# Fitting an antibody to a helix-turn-helix protein

The surface this antibody covers is a patch of helices and connecting loops on a helix-turn-helix protein from Rhodobacterales. It is rich in charged side chains of both signs, with a few nonpolar residues among them. All structures here are computed, and effects on binding are predicted from those models rather than measured.

Target sequence: MNLRERVAKNIIDRRKSIGLSQEDLARQAGLSRAYVGKIENARFSVTIDTIEKIAHALEVEADVLFEPR

Starting antibody Fv: VH: EVQLVESGGGLVQPGGSLRLSCAASGFTDGLKRMNWVRQAPGKGLEWVGEIISDDNDDTTHYAESVKGRFTISRDDSKNSLYLQMNSLKTEDTAVYYCARLLRLGYYDDDDDEDLFPWGQGTTVTVSS VL: DIVMTQTPLSLSVTPGQPASISCKSSQSLLARTGFTLLNWVLQKPGQSPQRLIYEASNRFSGVPDRFSGSGSGTDFTLKISRVEAEDVGVYYCMQHRQPKTFGQGTKLEIK

Here is the predicted structure of the unmutated complex.
């Protein structure tokens, strides 16, 4: 599992656990739903700033999104 | 006009099962975020559970009091939400509402506010 | 689970007078994005619940200006500046973390 895939899976797990749809996460993070979908499918590398926005919306510190599975 | 209509309530014995339906109309994007809420006679509102749908992926959450006994599902082709209730207890006696509850309102769009209706409820009585 | 505590549980008000309802949560409802995960709902006698306030302080469309919500974190207040006969019913606060929970309700009556 590469880093994109790990981060994507950690985002999905946390998003579902707190009851957010992809659309909800996008709205809270200031991102498009399509972009959140691509991130969750590990389609491309994301910036540190995007990770911060996602972490804030998911109510975690950014390092949590990189944790080993 | 957005509407939610619950049905399927009735009288059932403890340990029995019942399936509630919620028919939706007027939603443009289907049943993406839906909730069941119940109200026991003379009591307050209690959240029962939710279904959140993304790209053929449904996520459900339940109140601890119903976890393992109740299952929420949907059928987009019928614009319908379902609550399967198994192993019913007398404390499950209530009016059951389906509702779309606003989680966030960071869009200032009056049309979106019309998308958060409550149905009129259906009554479930669990009694010996 | 987050416990929502409302006070008072019952309130009797002379028409034209103000009313105030408190809601306290056992955990902060302030999300890191700055949104407050608290709504208010009204259930009029014999009716299903209806939406009233979202994000602690924002009125849904069609809700009269006499309703106002305030608070953040764990302490929230719903105020009615001048109670009218149509305001009778039970007011609930509800929080949107998982799992969602309601307060016990506050019954508003007219003297």
């Amino acid at each position: 599992m590469n880093l994109r895939e790990r981060v994507a899976k950690n985002i999905i797990d946390r998003r579902k656990s707190i009851g957010l749809s992809q659309e909800d996460l996008a709205r809270q993070a200031g991102l498009s739903r399509a972009y959140v979908g691509k991130i969750e499918n590990a389609r491309f590398s994301v910036t540190i700033d995007t990770i911060e926005k996602i972490a804030h919306a998911l109510e975690v510190e950014a390092d949590v999104l990189f944790e080993p599975r | 006009e957005v509407q939610l209509v619950e049905s399927g309530g009735g009288l059932v014995q403890p340990g029995g099962s019942l399936r509630l339906s919620c028919a939706a109309s007027g939603f443009t994007d289907g049943l993406k975020r839906m909730n069941w809420v119940r109200q026991a006679p003379g009591k307050g509102l209690e959240w029962v559970g939710e279904i959140i749908s993304d790209d053929n992926d449904d996520t459900t959450h339940y109140a601890e009091s119903v976890k393992g006994r109740f299952t929420i599902s949907r059928d987009d082709s019928k614009n319908s939400l379902y609550l399967q209730m198994n192993s019913l207890k007398t404390e499950d006696t209530a009016v059951y509402y389906c509702a779309r509850l606003l989680r966030l309102g960071y869009y200032d769009d009056d049309d979106d506010e019309d998308l958060f209706p409550w149905g009129q409820g259906t009554t479930v009585t669990v009694s010996s | 689970d987050i416990v929502m505590t409302q006070t008072p549980l019952s309130l009797s008000v002379t028409p034209g007078q103000p009313a105030s309802i408190s809601c306290k949560s056992s955990q902060s409802l302030l999300a890191r994005t700055g949104f407050t995960l608290l709504n208010w709902v009204l259930q009029k006698p014999g009716q299903s619940p209806q939406r009233l306030i979202y994000e602690a302080s924002n009125r849904f469309s069609g809700v009269p200006d006499r309703f106002s919500g305030s608070g953040s974190g764990t302490d929230f207040t719903l105020k009615i500046s001048r109670v009218e006969a149509e305001d009778v019913g039970v007011y609930y606060c509800m929080q949107h973390r998982q799992p969602k929970t309601f307060g016990q309700g506050t019954k508003l009556e007219i003297k």

Binder residues carry H: for the heavy chain or L: for the light chain, and residues without a prefix belong to the target. Numbering is sequential along each chain. Each design is compared with its parent, the best design so far, beginning with the starting Fv.

## L:Arg32Asn

In CDR-L1, L:Arg32 lies against His56 and Glu59, hydrogen-bonds to the Val60 backbone and forms a salt bridge with Glu61. What happens when asparagine replaces it?

The calculation is indifferent, so the parent stays. Asparagine loses the Val60 and Glu61 links but still touches His56 and Glu59, making backbone hydrogen bonds with both. These may offset the loss.

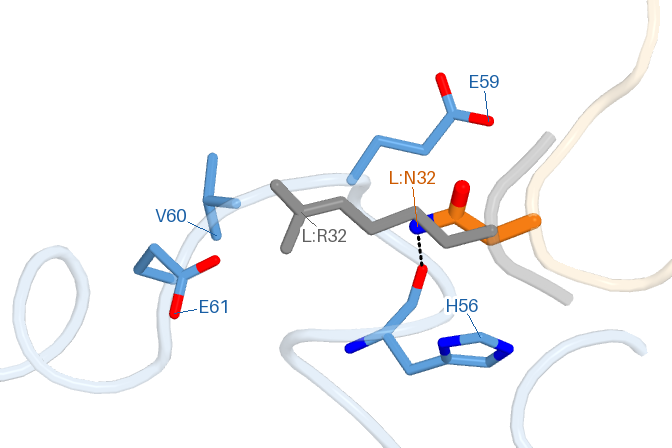
L:Arg32Asn beside His56, Glu59, Val60 and Glu61, with the old side chain gray, the new one orange and target residues blue. Dashes in these pictures mark polar contacts in a single prediction; a bond that most other predictions lack is treated as absent in the text.

## H:Arg33Lys with L:Arg32Ser

H:Arg33 in CDR-H1 pairs with Asp24 and sits near the like-charged Arg27, while L:Arg32 meets His56 and the Glu59–Glu61 loop. How do lysine and serine, respectively, fare together?

The calculation strongly disfavors the pair, and no reliable binding geometry emerges. Lysine keeps its position's charge, whereas serine gives up both charge and bulk, but the two effects cannot be separated.

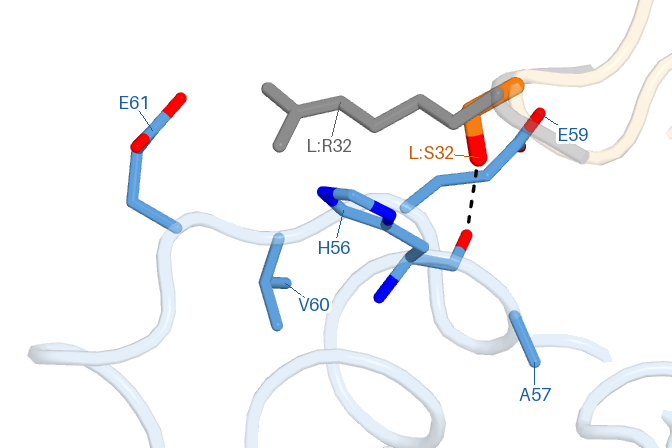
L:Arg32Ser with His56, Ala57, Glu59, Val60 and Glu61.

## H:Arg33Asn with H:Asp57Tyr

H:Arg33 forms a salt bridge with Asp24, and H:Asp57 in CDR-H2 forms one with Lys16. What follows when both become neutral?

This design is disfavored, and its placement on the target is uncertain. Losing the charge pairs is a plausible cause, though either change could be responsible.

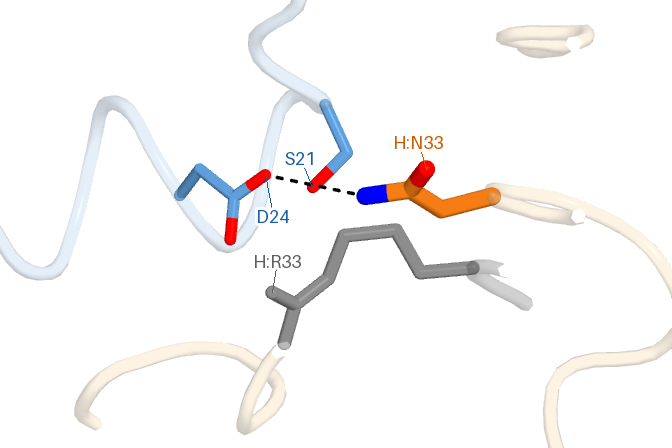
H:Arg33Asn with Ser21 and Asp24.

## L:Thr33His

L:Thr33 in CDR-L1 rests against Gln28, His56 and Ala57. How does histidine compare?

It is heavily disfavored by the calculation, which yields no trustworthy pose. An imidazole ring may be too large for the space between these helical residues.

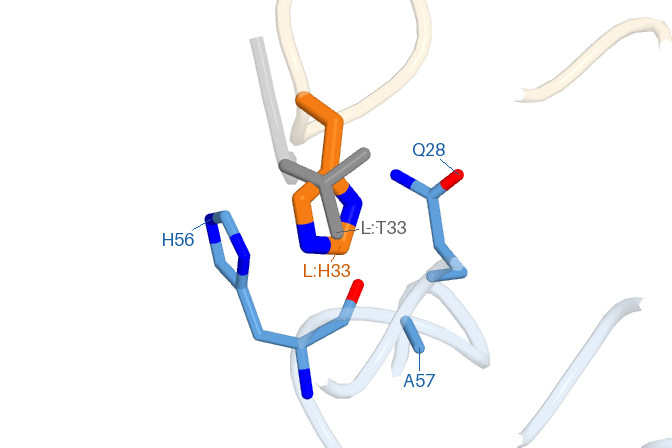
L:Thr33His with Gln28, His56 and Ala57.

## H:Thr59Asp

H:Thr59 in CDR-H2 leans on Lys16. What does a negative charge do here?

The calculation strongly disfavors it. An aspartate beside a lysine looks complementary, yet no dependable complex results. Perhaps threonine's packing matters, or another acid is repelled in a loop already rich in aspartates.

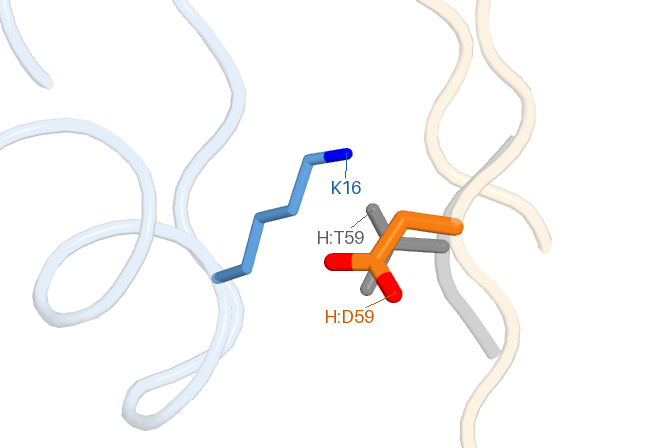
H:Thr59Asp beside Lys16.

## H:Tyr106His

H:Tyr106 in CDR-H3 lies against Arg27. What is the effect of a smaller ring?

The design is neither favored nor disfavored, and tyrosine stays. Histidine only grazes Arg27. Elsewhere, H:Arg33 gains a hydrogen bond to the Gly19 backbone while L:Gln98 leaves Ile18, so gains and losses may cancel.

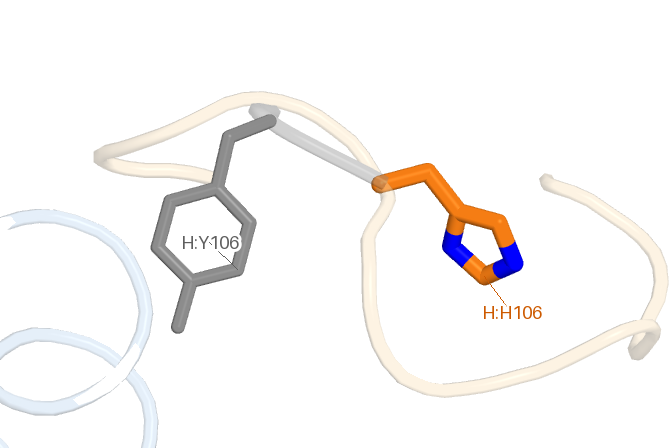
H:Tyr106His, with the parent laid onto the new pose and no target residue near enough to draw.

## H:Asp55Gln

H:Asp55 in CDR-H2 forms a salt bridge with the target's Arg33. How does glutamine fare in its place?

The calculation disfavors it and cannot place the binder with confidence. An amide can hydrogen-bond to arginine, but probably does not replace the attraction of a negative charge.

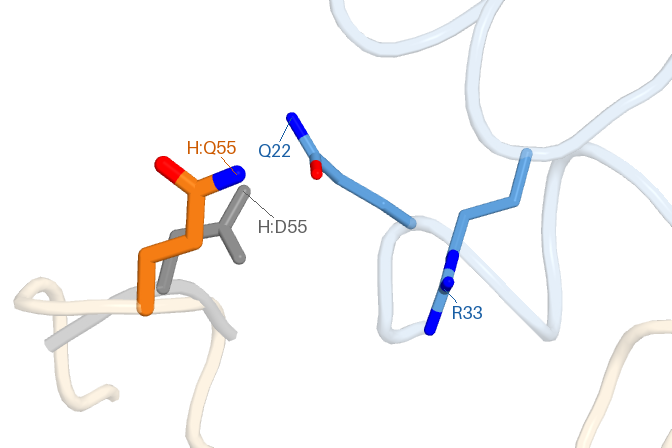
H:Asp55Gln with the target's Gln22 and Arg33.

## L:Arg97Phe

L:Arg97 in CDR-L3 pairs with Glu59. What comes of putting an aromatic ring there?

The change is strongly disfavored, leaving the new contacts unresolved. Phenylalanine offers a carboxylate neither positive charge nor hydrogen bonds, which likely explains the result.

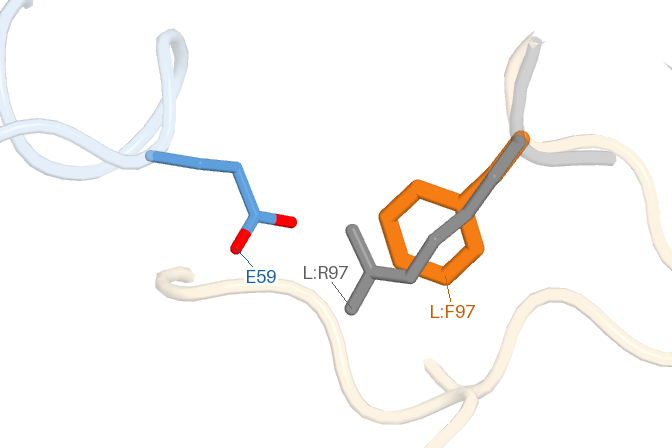
L:Arg97Phe beside Glu59, with the variant laid onto the parent's pose.

## H:Asp55Lys

What if H:Asp55, the partner of the target's Arg33, has its charge reversed?

The calculation disfavors this by a wide margin and finds no convincing pose. Repulsion probably replaces attraction, which fits a larger penalty than the one for neutral glutamine.

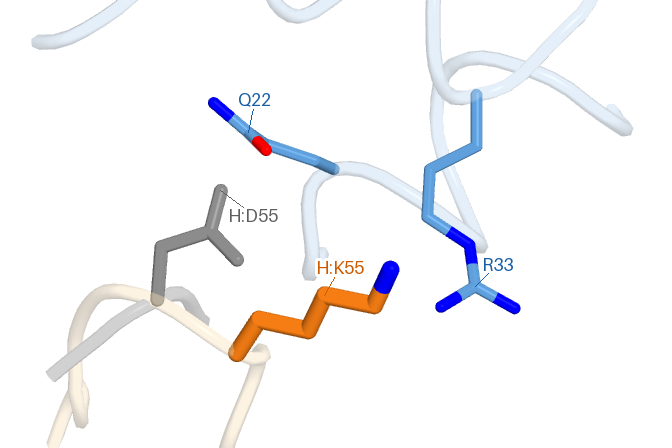
H:Asp55Lys with the target's Gln22 and Arg33.

## H:Gly105Phe

H:Gly105 in CDR-H3 has no consistent contact with the target. What does a large nonpolar side chain do here?

This design is favored by the calculation and becomes the parent. The ring settles against Leu20, Asp24 and Gln28, although L:Thr33 loses touch with His56 and Ala57. Covering the leucine and the carbon portions of its polar neighbors likely outweighs that loss.

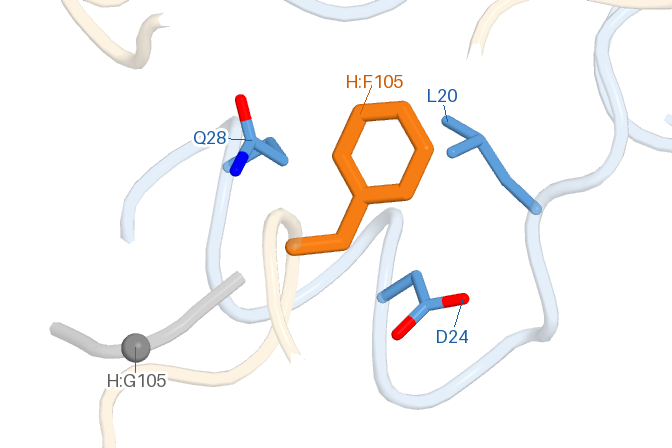
H:Gly105Phe with Leu20, Asp24 and Gln28, the earlier binder laid onto the new pose.

## H:Tyr107Asp

In this parent, H:Tyr107 of CDR-H3 rests on Arg27. How does an acid compare with the ring?

The calculation disfavors it. Aspartate finds no lasting partner, and H:Phe105 slips off Leu20, though L:Thr33 regains Ala57. The short side chain seems to surrender packing without gaining a salt bridge.

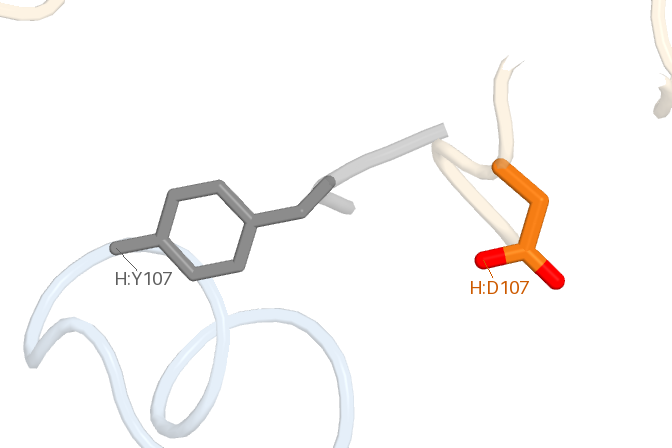
H:Tyr107Asp, with the parent laid onto the new pose and no target residue near enough to draw.

## L:Arg97His

L:Arg97 still forms its salt bridge with Glu59. What happens with histidine, a polar ring?

It is strongly disfavored, with no reliable pose to inspect. Histidine is shorter than arginine and mostly neutral. Together with the phenylalanine result, this suggests that Glu59 needs a long, positive partner.

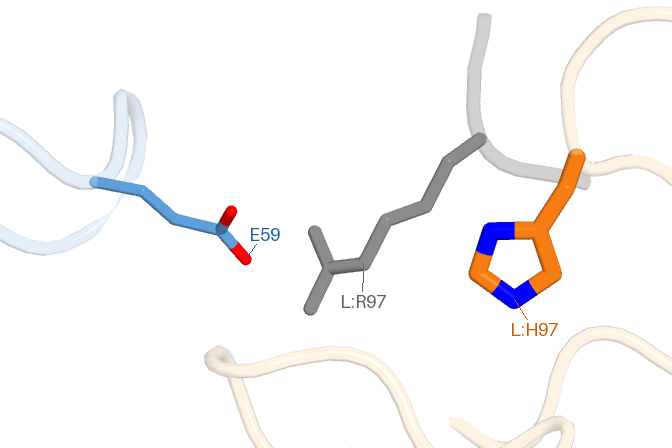
L:Arg97His beside Glu59.

## L:Arg32Gln

L:Arg32 now holds His56 and Glu59 through packing and backbone hydrogen bonds, and also reaches the Val60 backbone and Glu61. How does glutamine fare?

The calculation disfavors it. The His56 and Glu59 contacts survive, but those with Val60 and Glu61 go, and the binder shifts. H:Phe105 trades Leu20 for Arg27, H:Tyr106 meets Glu23, and L:Thr33 meets Ala57. Asparagine lost the same links without penalty in the earlier parent, so the shift may be what matters.

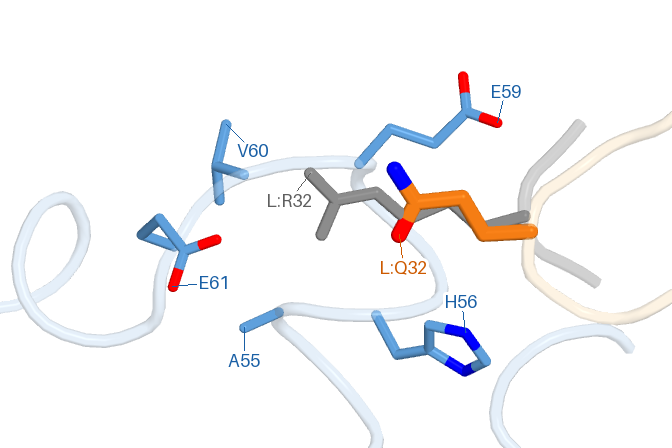
L:Arg32Gln with Ala55, His56, Glu59, Val60 and Glu61.

## H:Asp57Gln

H:Asp57 pairs with Lys16. What follows when this acid alone becomes an amide?

The design is heavily disfavored, and the modelled complex is uncertain. The likely cause is the loss of a negative partner for Lys16.

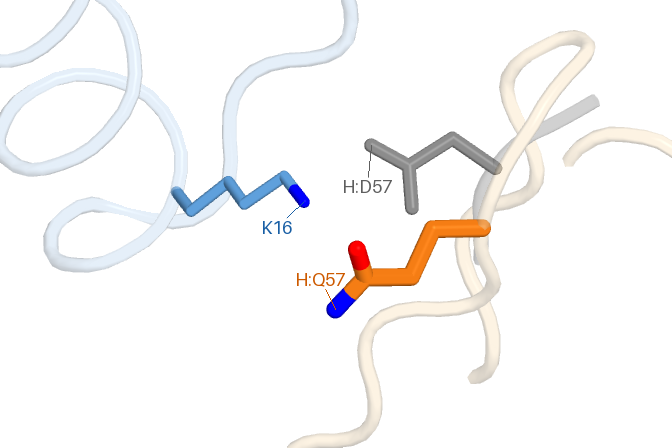
H:Asp57Gln beside Lys16.

## H:Arg33Lys with L:Arg32Trp

H:Arg33 bonds to the Gly19 backbone and pairs with Asp24, while L:Arg32 engages His56, Glu59, Val60 and Glu61. What do lysine and tryptophan do together?

The calculation favors the pair, and both carry forward. Lysine keeps the Asp24 bridge and touches Ser21. Tryptophan gives up Glu61 but retains the backbone hydrogen bonds to His56 and Glu59, lying across both residues and Val60.

Elsewhere, H:Arg103 meets Leu20, H:Tyr106 hydrogen-bonds to Asp24 and L:Thr33 regains Ala57, while H:Phe105 leaves Leu20, H:Tyr107 leaves Arg27 and L:Phe35 leaves Gln28. The broad indole may suit this site better than serine did in the earlier pair, but the parents differ and neither change is isolated.

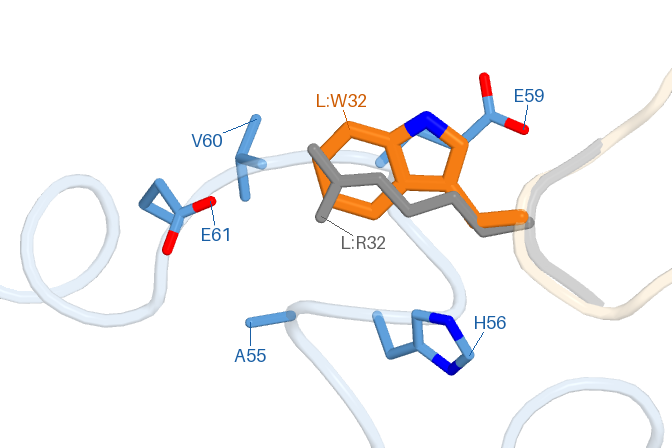
L:Arg32Trp with Ala55, His56, Glu59, Val60 and Glu61.

## L:Ala31Thr

L:Ala31 in CDR-L1 only brushes Gln28 and Glu59. What is the effect of threonine?

It is favored by the calculation and joins the parent. Threonine touches the same residues just as lightly, so the contacts do not explain the gain.

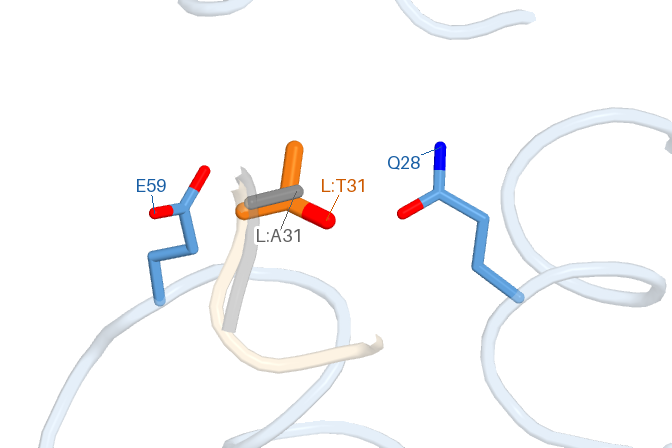
L:Ala31Thr with Gln28 and Glu59.

## H:Leu101Glu

H:Leu101 in CDR-H3 makes no persistent target contact. What happens when it becomes an acid?

The calculation favors this design, making it the parent. Glutamate has no steady target contact either. However, H:Lys33 gains a hydrogen bond to the Gly19 backbone, and H:Asp54 a salt bridge with the target's Arg33. Meanwhile, H:Arg103 approaches the like-charged Arg27, and L:Thr33 leaves His56 and Ala57. The benefit is probably indirect, perhaps through loop shape or local charge.

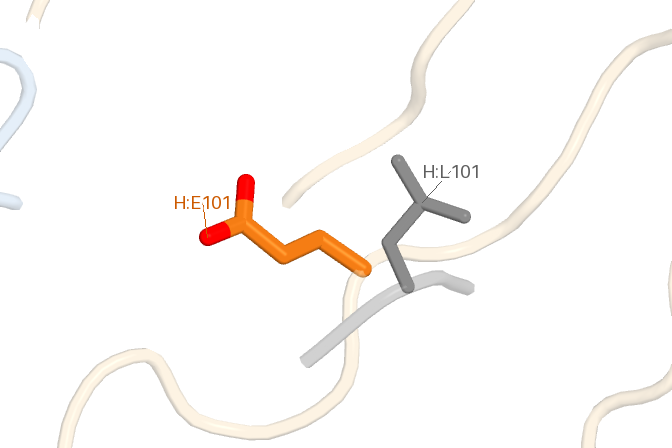
H:Leu101Glu, with no target residue near enough to draw.

## H:Asp58Thr

H:Asp58 in CDR-H2 has only a glancing contact with Lys16. How does threonine compare?

The calculation has no clear preference, so aspartate stays. Threonine's contact is equally faint, suggesting that this position contributes little to the interface.

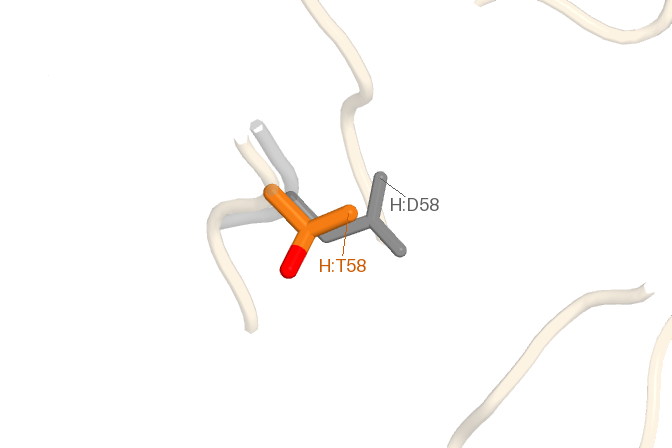
H:Asp58Thr, with no target residue near enough to draw.

## The resulting Fv

The best design carries H:Arg33Lys, H:Leu101Glu, H:Gly105Phe, L:Ala31Thr and L:Arg32Trp. The calculation strongly favors it over the start and predicts its interface with confidence, although actual binding is untested.

Its sequence: VH: EVQLVESGGGLVQPGGSLRLSCAASGFTDGLKKMNWVRQAPGKGLEWVGEIISDDNDDTTHYAESVKGRFTISRDDSKNSLYLQMNSLKTEDTAVYYCARELRLFYYDDDDDEDLFPWGQGTTVTVSS VL: DIVMTQTPLSLSVTPGQPASISCKSSQSLLTWTGFTLLNWVLQKPGQSPQRLIYEASNRFSGVPDRFSGSGSGTDFTLKISRVEAEDVGVYYCMQHRQPKTFGQGTKLEIK

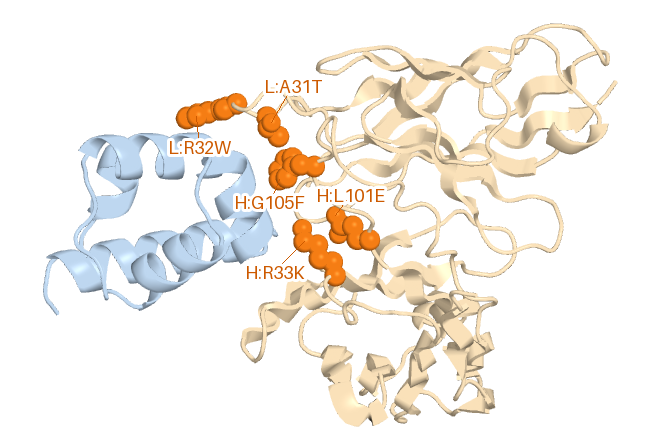
The whole complex, with the target pale blue, the binder pale orange and side chains that differ from the start as orange spheres.

## What does this target want from a binder?

The predictions favor charges matched to specific partners: acids at H:55 for the target's Arg33 and at H:57 for Lys16, and arginine at L:97 for Glu59. Either lysine or arginine at H:33 can pair with Asp24. H:Asp54 also bridges to the target's Arg15 and Arg33, and H:Asp109 and H:Asp110 to Arg27, though these positions were never varied.

Around those charges, the predictions favor aromatic packing: phenylalanine at H:105 over Leu20, Asp24 and Gln28, and tyrosine at H:107 against Arg27. Tryptophan at L:32, covering His56, Glu59 and Val60, is favored in combination with H:Lys33. Compact threonines suit H:59 and L:33, while L:Thr31 and H:Glu101 help for less evident reasons.

The predictions argue against removing the charge at H:55, H:57 or L:97, reversing it at H:55, or placing histidine at L:33 or glutamine at L:32. They also disfavor trading packing for an aspartate at H:59 or H:107, even with a positive target residue nearby.